# A nanobody against a phage terminase small subunit

The target is a P27 family phage terminase small subunit from Burkholderiales, possibly a single domain of the full protein.

Target sequence: MKKSDPRPPAHLSAAAKKLWAKLLDDYALDDAAGQLLLQSACEAYDRLQEARRVLDKEGAVVKDRWGQAKPHPAAGIERDARSQMHSALRLMKLAPGDLGGD

Starting nanobody: DVQLVESGGGVVQPGGSLRLSCVASGYTYGIISMGWYRQAPGKEREKVAHIIFDVLTNYADSAKGRFTISRDESKNTVYLQMNSLRPEDTAAYYCRADDLERDPDYWGQGTLVTVSS

Computed backbone of the complex, before any changes:
């Protein structure tokens, strides 16, 4: 990340700050619209990775108090965070003038 | 650690097609992008294509319009569909993965593509 590049939000994880730097370097997203997309993608990435860590530790299927199998709550969080991240990335691809050409 | 295994290389006539595959195994959660590089004898290794997650694609000029990169995250696999192959596409093709949790990038061992009559 160059000295003149916008700094990642302080609340992002170390991995999300690396993602920020990589996307900024590859896609020239240093204007206001690009910054919003970058922040949205990186925040969604942090939520995605936290949900994955929970699922790795606790399993994707848990039992309720009656012994019946149900999806772990983090599975829905993972799906939603992935969708949010992919949406932000797709907008980076479609943003005219921010992501380049025709 | 992450291990990358390429497959799908071979010998094909000009104008033909090949589909390369690269399977990632191990701890893959930190991988944000995968891609294909190639090296012809006596030349430097060059990027062919990469894909960030399964969304943002980037192609070298020599690949645009002929090659398509895609990724199936559920199988930890990246593909390169190569159409309209030319003799200058002859090279060893290497899979690469970028990992946010580890600084070193990962490389596969390569698969040979030969385009000749």
């Amino acid at each position: 990340m160059k000295k003149s590049d916008p700094r990642p939000p302080a609340h992002l994880s170390a991995a999300a700050k690396k993602l920020w730097a990589k996307l900024l370097d590859d896609y020239a997203l240093d204007d206001a619209a690009g910054q919003l997309l970058l922040q949205s993608a990186c925040e969604a990435y942090d939520r995605l990775q936290e949900a994955r860590r929970v699922l790795d530790k606790e399993g994707a299927v848990v039992k309720d108090r009656w012994g019946q199998a149900k999806p772990h709550p983090a599975a829905g969080i993972e799906r939603d965070a992935r969708s949010q991240m992919h949406s932000a990335l797709r907008l980076m691809k479609l943003a005219p003038g921010d992501l380049g050409g025709d | 650690d992450v291990q990358l295994v390429e497959s799908g290389g071979g010998v094909v006539q000009p104008g033909g097609s090949l589909r390369l595959s690269c399977v990632a195994s191990g701890y893959t959660y930190g991988i944000i992008s995968m891609g294909w590089y190639r090296q012809a004898p006596g030349k430097e290794r060059e990027k062919v294509a990469h894909i960030i997650f399964d969304v943002l694609t980037n192609y070298a000029d020599s690949a645009k319009g002929r090659f398509t990169i895609s990724r199936d995250e559920s199988k930890n696999t990246v593909y390169l569909q190569m159409n309209s192959l030319r003799p200058e596409d002859t090279a060893a093709y290497y899979c690469r993965a970028d990992d946010l949790e580890r600084d070193p990038d990962y490389w596969g061992q390569g698969t040979l593509v030969t385009v000749s009559s």

Numbering runs sequentially along each chain, without an antibody scheme. The site is mostly helical, with the target's nonpolar L19, L23, M85 and L89 and aromatic Y27 and Y45 among charged residues such as K18, K22, D26, R52 and R82. All structures and binding effects here are computed, and none has been measured.

Each variant edits the nanobody and is compared with the baseline, the best design so far.

## L100M

In CDR3, L100 packs against the target's A15, K18, L19 and Y45. Methionine leaves predicted binding about the same and is not kept. It packs only on K18, but a new hydrogen bond from the binder's E101 to Y45 may compensate.

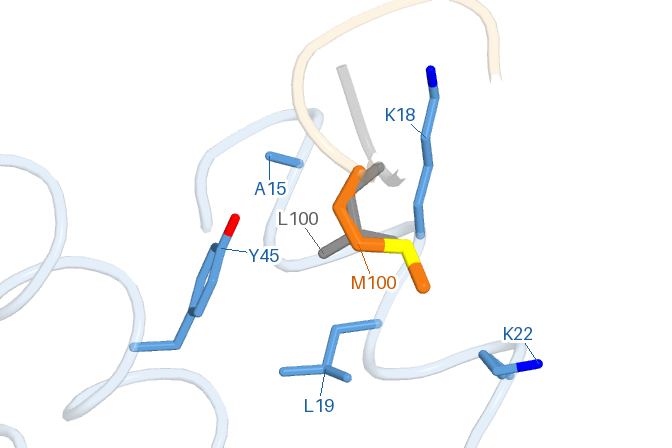
L100M beside target A15, K18, L19 and Y45, with the old side chain gray, the new one orange and target residues blue. In every panel, a dashed line is a polar contact in that particular model; the text follows the consensus of the predictions, so the two can differ.

## F53I and L56I

In CDR2, F53 touches the target's L19, Y45, M85 and L89, while L56 touches Y27, L89 and K93. The predicted effect is neutral, so the baseline stands. Both isoleucines lose some partners but retain L89, which suggests that aliphatic packing here can stand in for the ring.

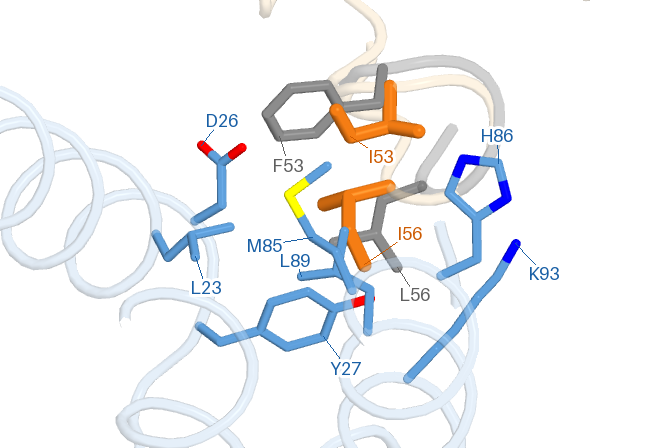
F53I and L56I near target Y27, M85, H86 and L89.

## I32D and V55L

I32 in CDR1 rests on the target's K22, and V55 in CDR2 on H86, L89 and R90. Binding is expected to change little, and neither edit is retained. The aspartate hydrogen-bonds to target Y45 while the leucine loses H86, so gains and losses may cancel.

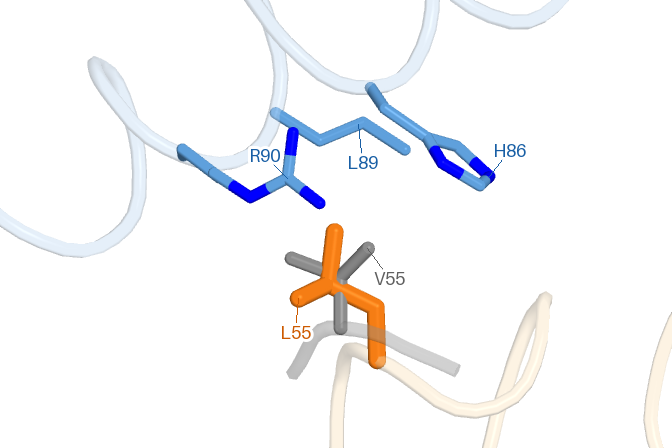
V55L beside target H86, L89 and R90.

## L100F

Phenylalanine replaces the leucine lying against the target's A15, K18, L19 and Y45. This variant is expected to be a stronger binder and becomes the baseline. The pose shifts, and the ring packs on K18, L19, K22 and Y45. A broad, rigid face probably suits the hydrocarbon stems of the two lysines better than leucine or flexible methionine does.

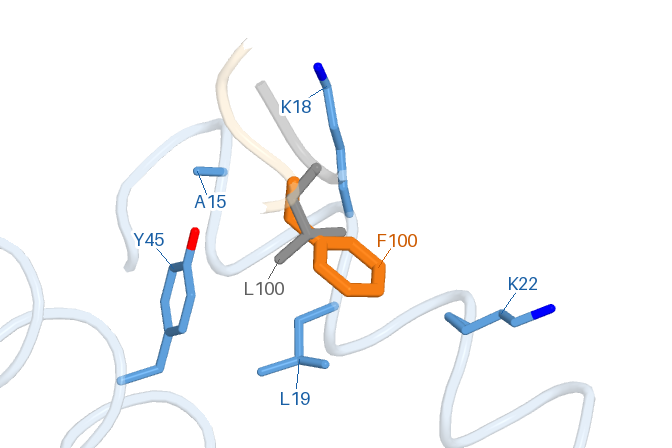
L100F among target K18, L19, K22 and Y45.

## V55I and N58K

V55 now contacts the target's L89, R90 and K93, while N58, also in CDR2, only grazes D26 and Y27. The pair is predicted to boost binding and is carried forward. I55 reaches H86 and makes a backbone hydrogen bond with K93. K58 packs on D26 and Y27 and hydrogen-bonds to the D26 backbone. Either fuller packing or a positive charge near the aspartate could be responsible.

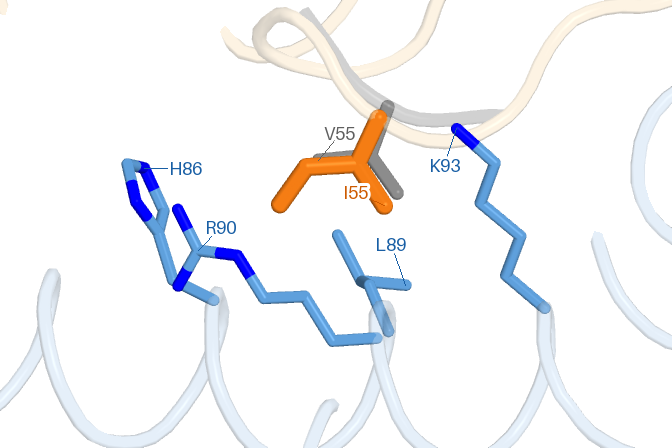
V55I beside target H86, L89, R90 and K93.

## I52L and I55L

In CDR2, I52 lies on the target's Y27, and I55 on H86, L89 and R90. The predicted effect is strongly negative, and both isoleucines stay. In a shifted pose, L52 meets K22 instead of Y27, and L55 loses H86 and the K93 bond. Since only branching changes, shape probably matters. Leucine at 55 was tolerated earlier, which casts some suspicion on position 52.

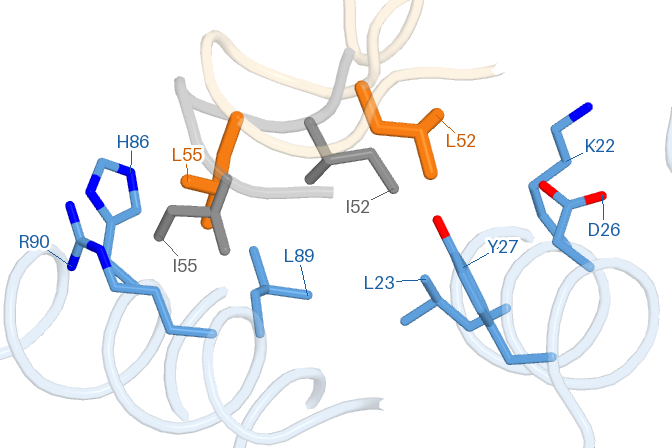
I52L and I55L near target K22, Y27, H86 and L89.

## Y29R, F53L, Y59L and E101P

Y29 in CDR1 packs on the target's R52 and E78, and F53 on R82, M85, H86 and L89. Y59 has no steady partner, while E101 in CDR3 forms salt bridges with R52 and R53. The variant is expected to be a weaker binder and is dropped. R29 pairs with E78, but L53 loses R82 and proline forfeits both salt bridges. The binder's F100 also leaves K18 and Y45, perhaps because proline constrains the loop.

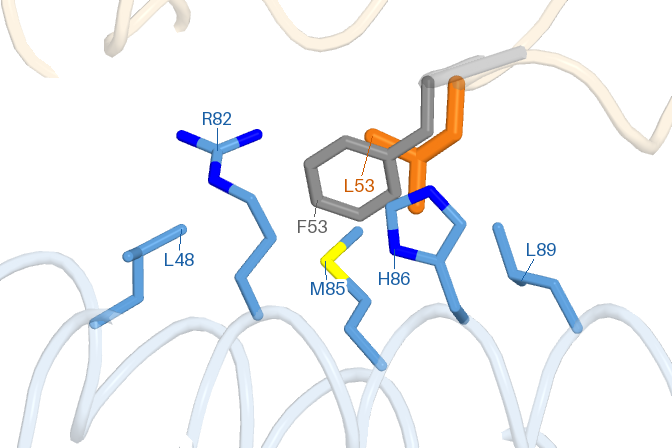
F53L beside target R82, M85, H86 and L89.

## Y27F and L56V

The binder's own Y27, in CDR1, touches target D56, while L56 packs on the target's Y27, L89, M92 and K93. These edits are predicted to diminish binding sharply and are discarded. F27 has no steady contact, and V56 trades M92 and K93 for L23 and D26. Valine may be too short for this patch, though the missing tyrosine hydroxyl could also matter.

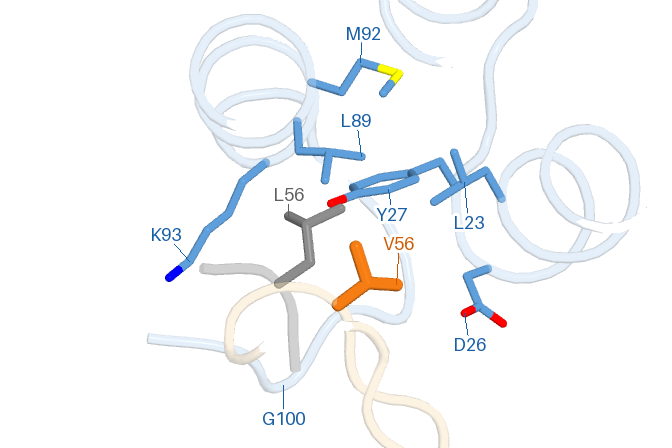
L56V near target L23, Y27, L89, M92 and K93.

## Y29R, I32V, S33V and T57A

Y29 packs on the target's R52 and E78, and I32 on Y45. S33 has no steady contact, and T57 makes a backbone hydrogen bond with target Y27. The predicted effect is positive, giving a new baseline. R29 forms a salt bridge with D56 despite lying near the like-charged R52. V32 keeps Y45, V33 brushes K22, and A57 barely reaches Y27. The binder's K58 also gains a salt bridge with D26. Charge pairing may explain the gain, but Y29R also appeared in a variant predicted to be weaker, so it cannot take the credit alone.

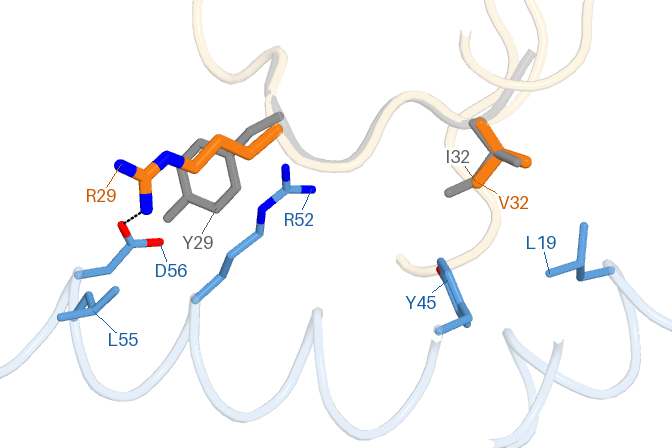
Y29R and I32V near target Y45, R52 and D56, with the old binder laid onto the new pose.

## D54S and D105A

D54 in CDR2 only skims the target's R82 and H86, and D105 in CDR3 has no steady partner. Predicted binding hardly moves, and the baseline is unchanged. S54 still skims H86 and A105 stays clear, so neither acid seems to contribute much in this design.

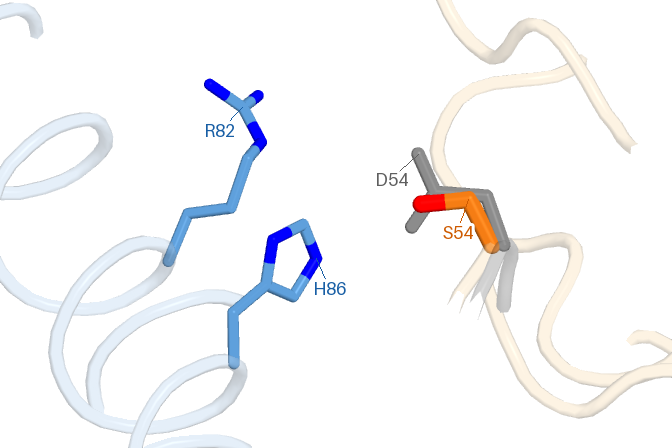
D54S beside target R82 and H86.

## I52L and F100D

I52 packs on the target's K22, and F100 on A15, K18, L19 and K22. This variant is expected to be a much weaker binder and is set aside. L52 moves to L23, while D100 gains a salt bridge with K22 but loses L19. A charge pair may be a poor substitute for the ring's packing, although I52L has now appeared in both of the steep predicted declines that involve this position.

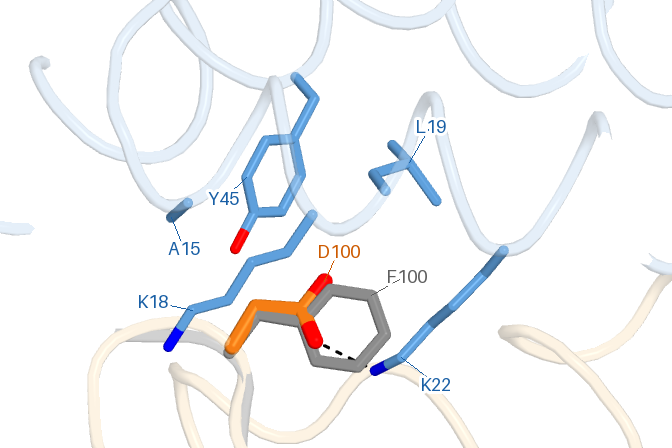
F100D among target A15, K18, L19 and K22.

## I55S and A57W

I55 covers the target's H86, L89 and R90, while A57 scarcely touches Y27. The pair is predicted to diminish binding and is not adopted. Serine hydrogen-bonds to H86 but packs only on L89. Tryptophan reaches the target's K93, G100 and G101, and the binder's K58 loses its salt bridge. New contacts with a probably flexible tail may not repay those losses.

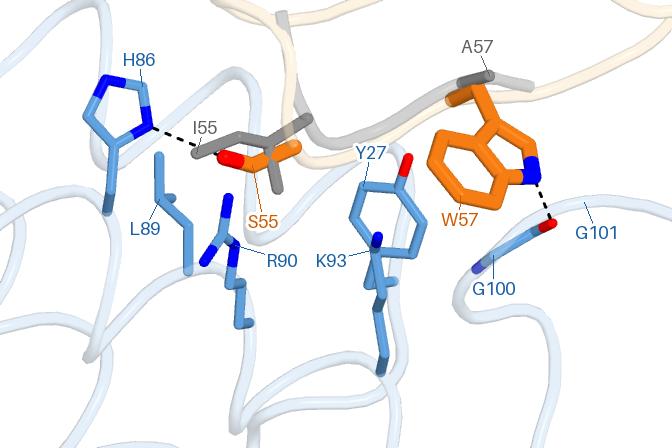
I55S and A57W near target H86, L89, K93, G100 and G101.

## D98E

D98 in CDR3 has no steady target contact in this baseline. Lengthening it has a neutral predicted effect, so aspartate stays. Glutamate preserves the charge and likewise finds no partner.

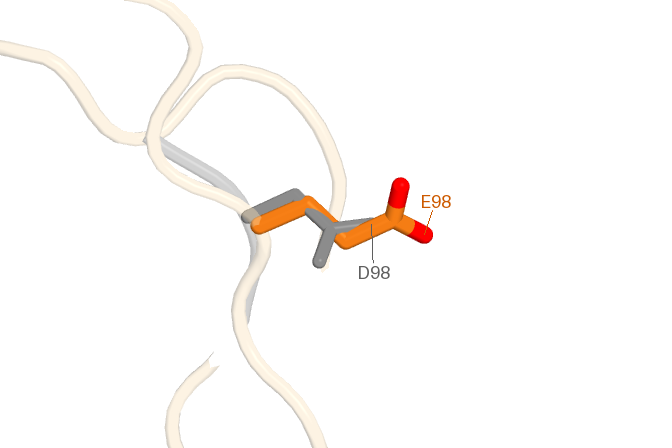
D98E, with no target residue close enough to be drawn.

## F53I and P104V

F53 packs on the target's L19, Y45, M85 and L89, while P104 in CDR3 makes no steady contact. The edits are predicted to boost binding, and both join the baseline. I53 packs on just M85 and L89, and V104 remains off the interface. Nearby, the binder's I52 gains L23 and D54 forms a salt bridge with R82. The smaller side chain may let CDR2 settle differently, but F53I was neutral alongside L56I, and removing proline could also contribute.

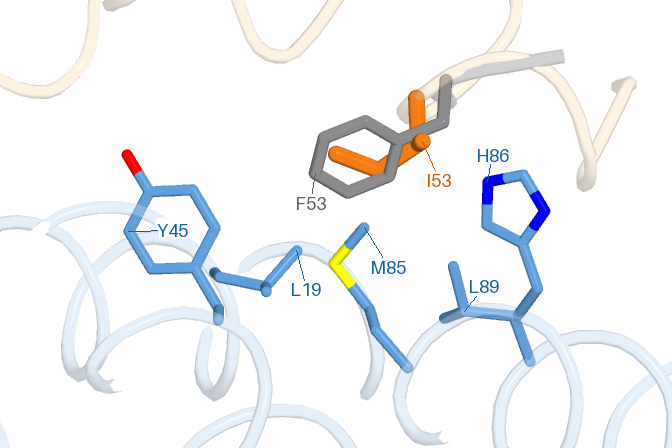
F53I near target L19, Y45, M85 and L89.

## I52V and D54N

I52 touches the target's K22 and L23, while D54 pairs with R82 and hydrogen-bonds to H86. The predicted effect is negative, and the baseline holds. Valine keeps only L23, and neutral asparagine barely reaches H86. The acid may matter more now that it has a partner, though lost packing is an equally plausible cause.

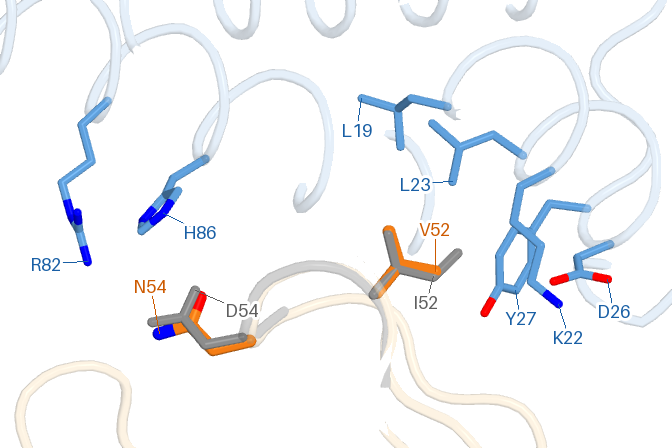
I52V and D54N near target K22, L23, R82 and H86.

## V33A, K58L, E101Y and D103A

V33 packs on the target's K22, and K58 forms a salt bridge with D26. E101 hydrogen-bonds to Y45 and Q49, and D103 in CDR3 pairs with K18. The variant is expected to be a far weaker binder and is abandoned. No reliable bound arrangement emerges, so new contacts cannot be described. Removing three charged contacts at once may leave too little to orient the nanobody.

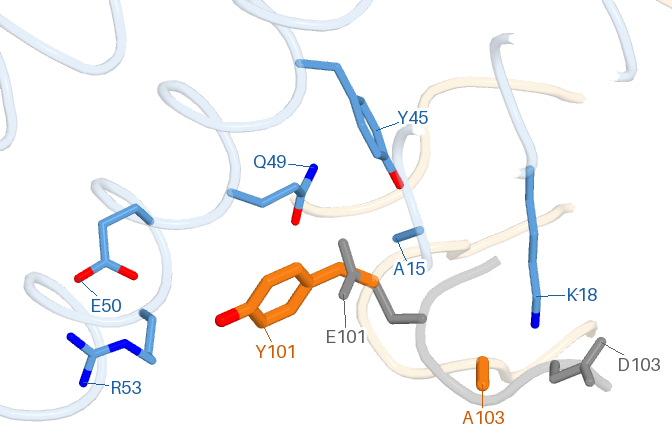
E101Y and D103A near target K18, Y45 and Q49.

## F100G and D103Y

F100 lies against the target's A15, K18, L19 and K22, and D103 forms a salt bridge with K18. These changes are predicted to diminish binding and are left behind. Glycine barely meets the helix, and tyrosine packs on A14 in place of the charge pair. Losing both ways of holding K18 probably contributes.

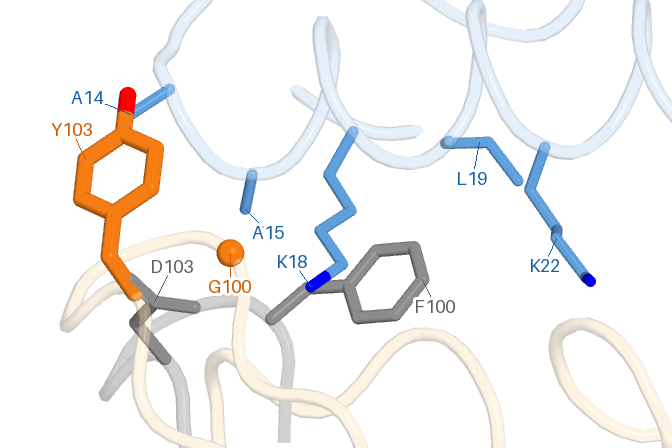
F100G and D103Y beside target A14, A15, K18, L19 and K22.

## I53L, Y59H, D99S and F100Y

I53 packs on the target's M85 and L89, and F100 on A15, K18, L19 and K22. Y59 has no steady contact, and D99 grazes K18. The predicted effect is negative, so none is kept. L53 adds H86 and H59 reaches the target's D102, but S99 has no partner and Y100 loses K22. The binder's I52 loses K22 too. These mixed changes do not single out a cause.

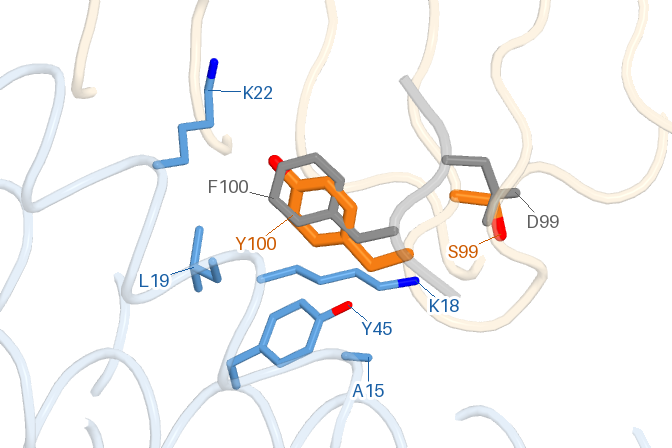
F100Y and D99S near target K18, L19 and K22.

## What the target wants from a binder

The best design carries Y29R, I32V, S33V, F53I, V55I, T57A, N58K, L100F and P104V. It is expected to be a much stronger binder than the starting nanobody, and its interface is modelled with confidence.

Final sequence: DVQLVESGGGVVQPGGSLRLSCVASGYTRGIVVMGWYRQAPGKEREKVAHIIIDILAKYADSAKGRFTISRDESKNTVYLQMNSLRPEDTAAYYCRADDFERDVDYWGQGTLVTVSS

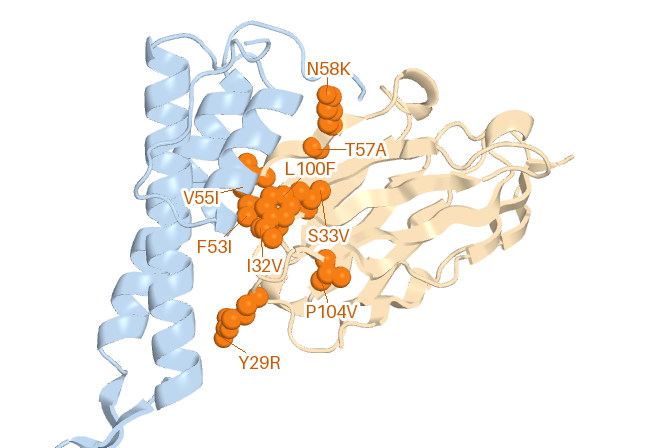
The final complex, with the target pale blue, the binder pale orange and side chains that differ from the start as orange spheres.

The predictions favor a nonpolar CDR2 surface: isoleucine at 52 against the target's K22 and L23, isoleucine at 53 against M85 and L89, isoleucine at 55 against H86, L89 and R90, and leucine at 56 against Y27, L89, M92 and K93. In CDR3 they favor phenylalanine at 100, across the target's A15, K18, L19 and K22. This is the only predicted gain traced to a single edit.

Around that packing, the favored design pairs binder R29 with target D56, D54 with R82, K58 with D26, D103 with K18, and framework E73 with R52 and R82. Its E101 hydrogen-bonds to the target's Y45 and Q49.

The predictions argue against leucine or valine at binder position 52, shortening 55 to serine or 56 to valine, replacing the ring at 100 with aspartate or glycine, and removing several charged contacts together. Each warning comes from combined edits, so the individual penalties remain uncertain.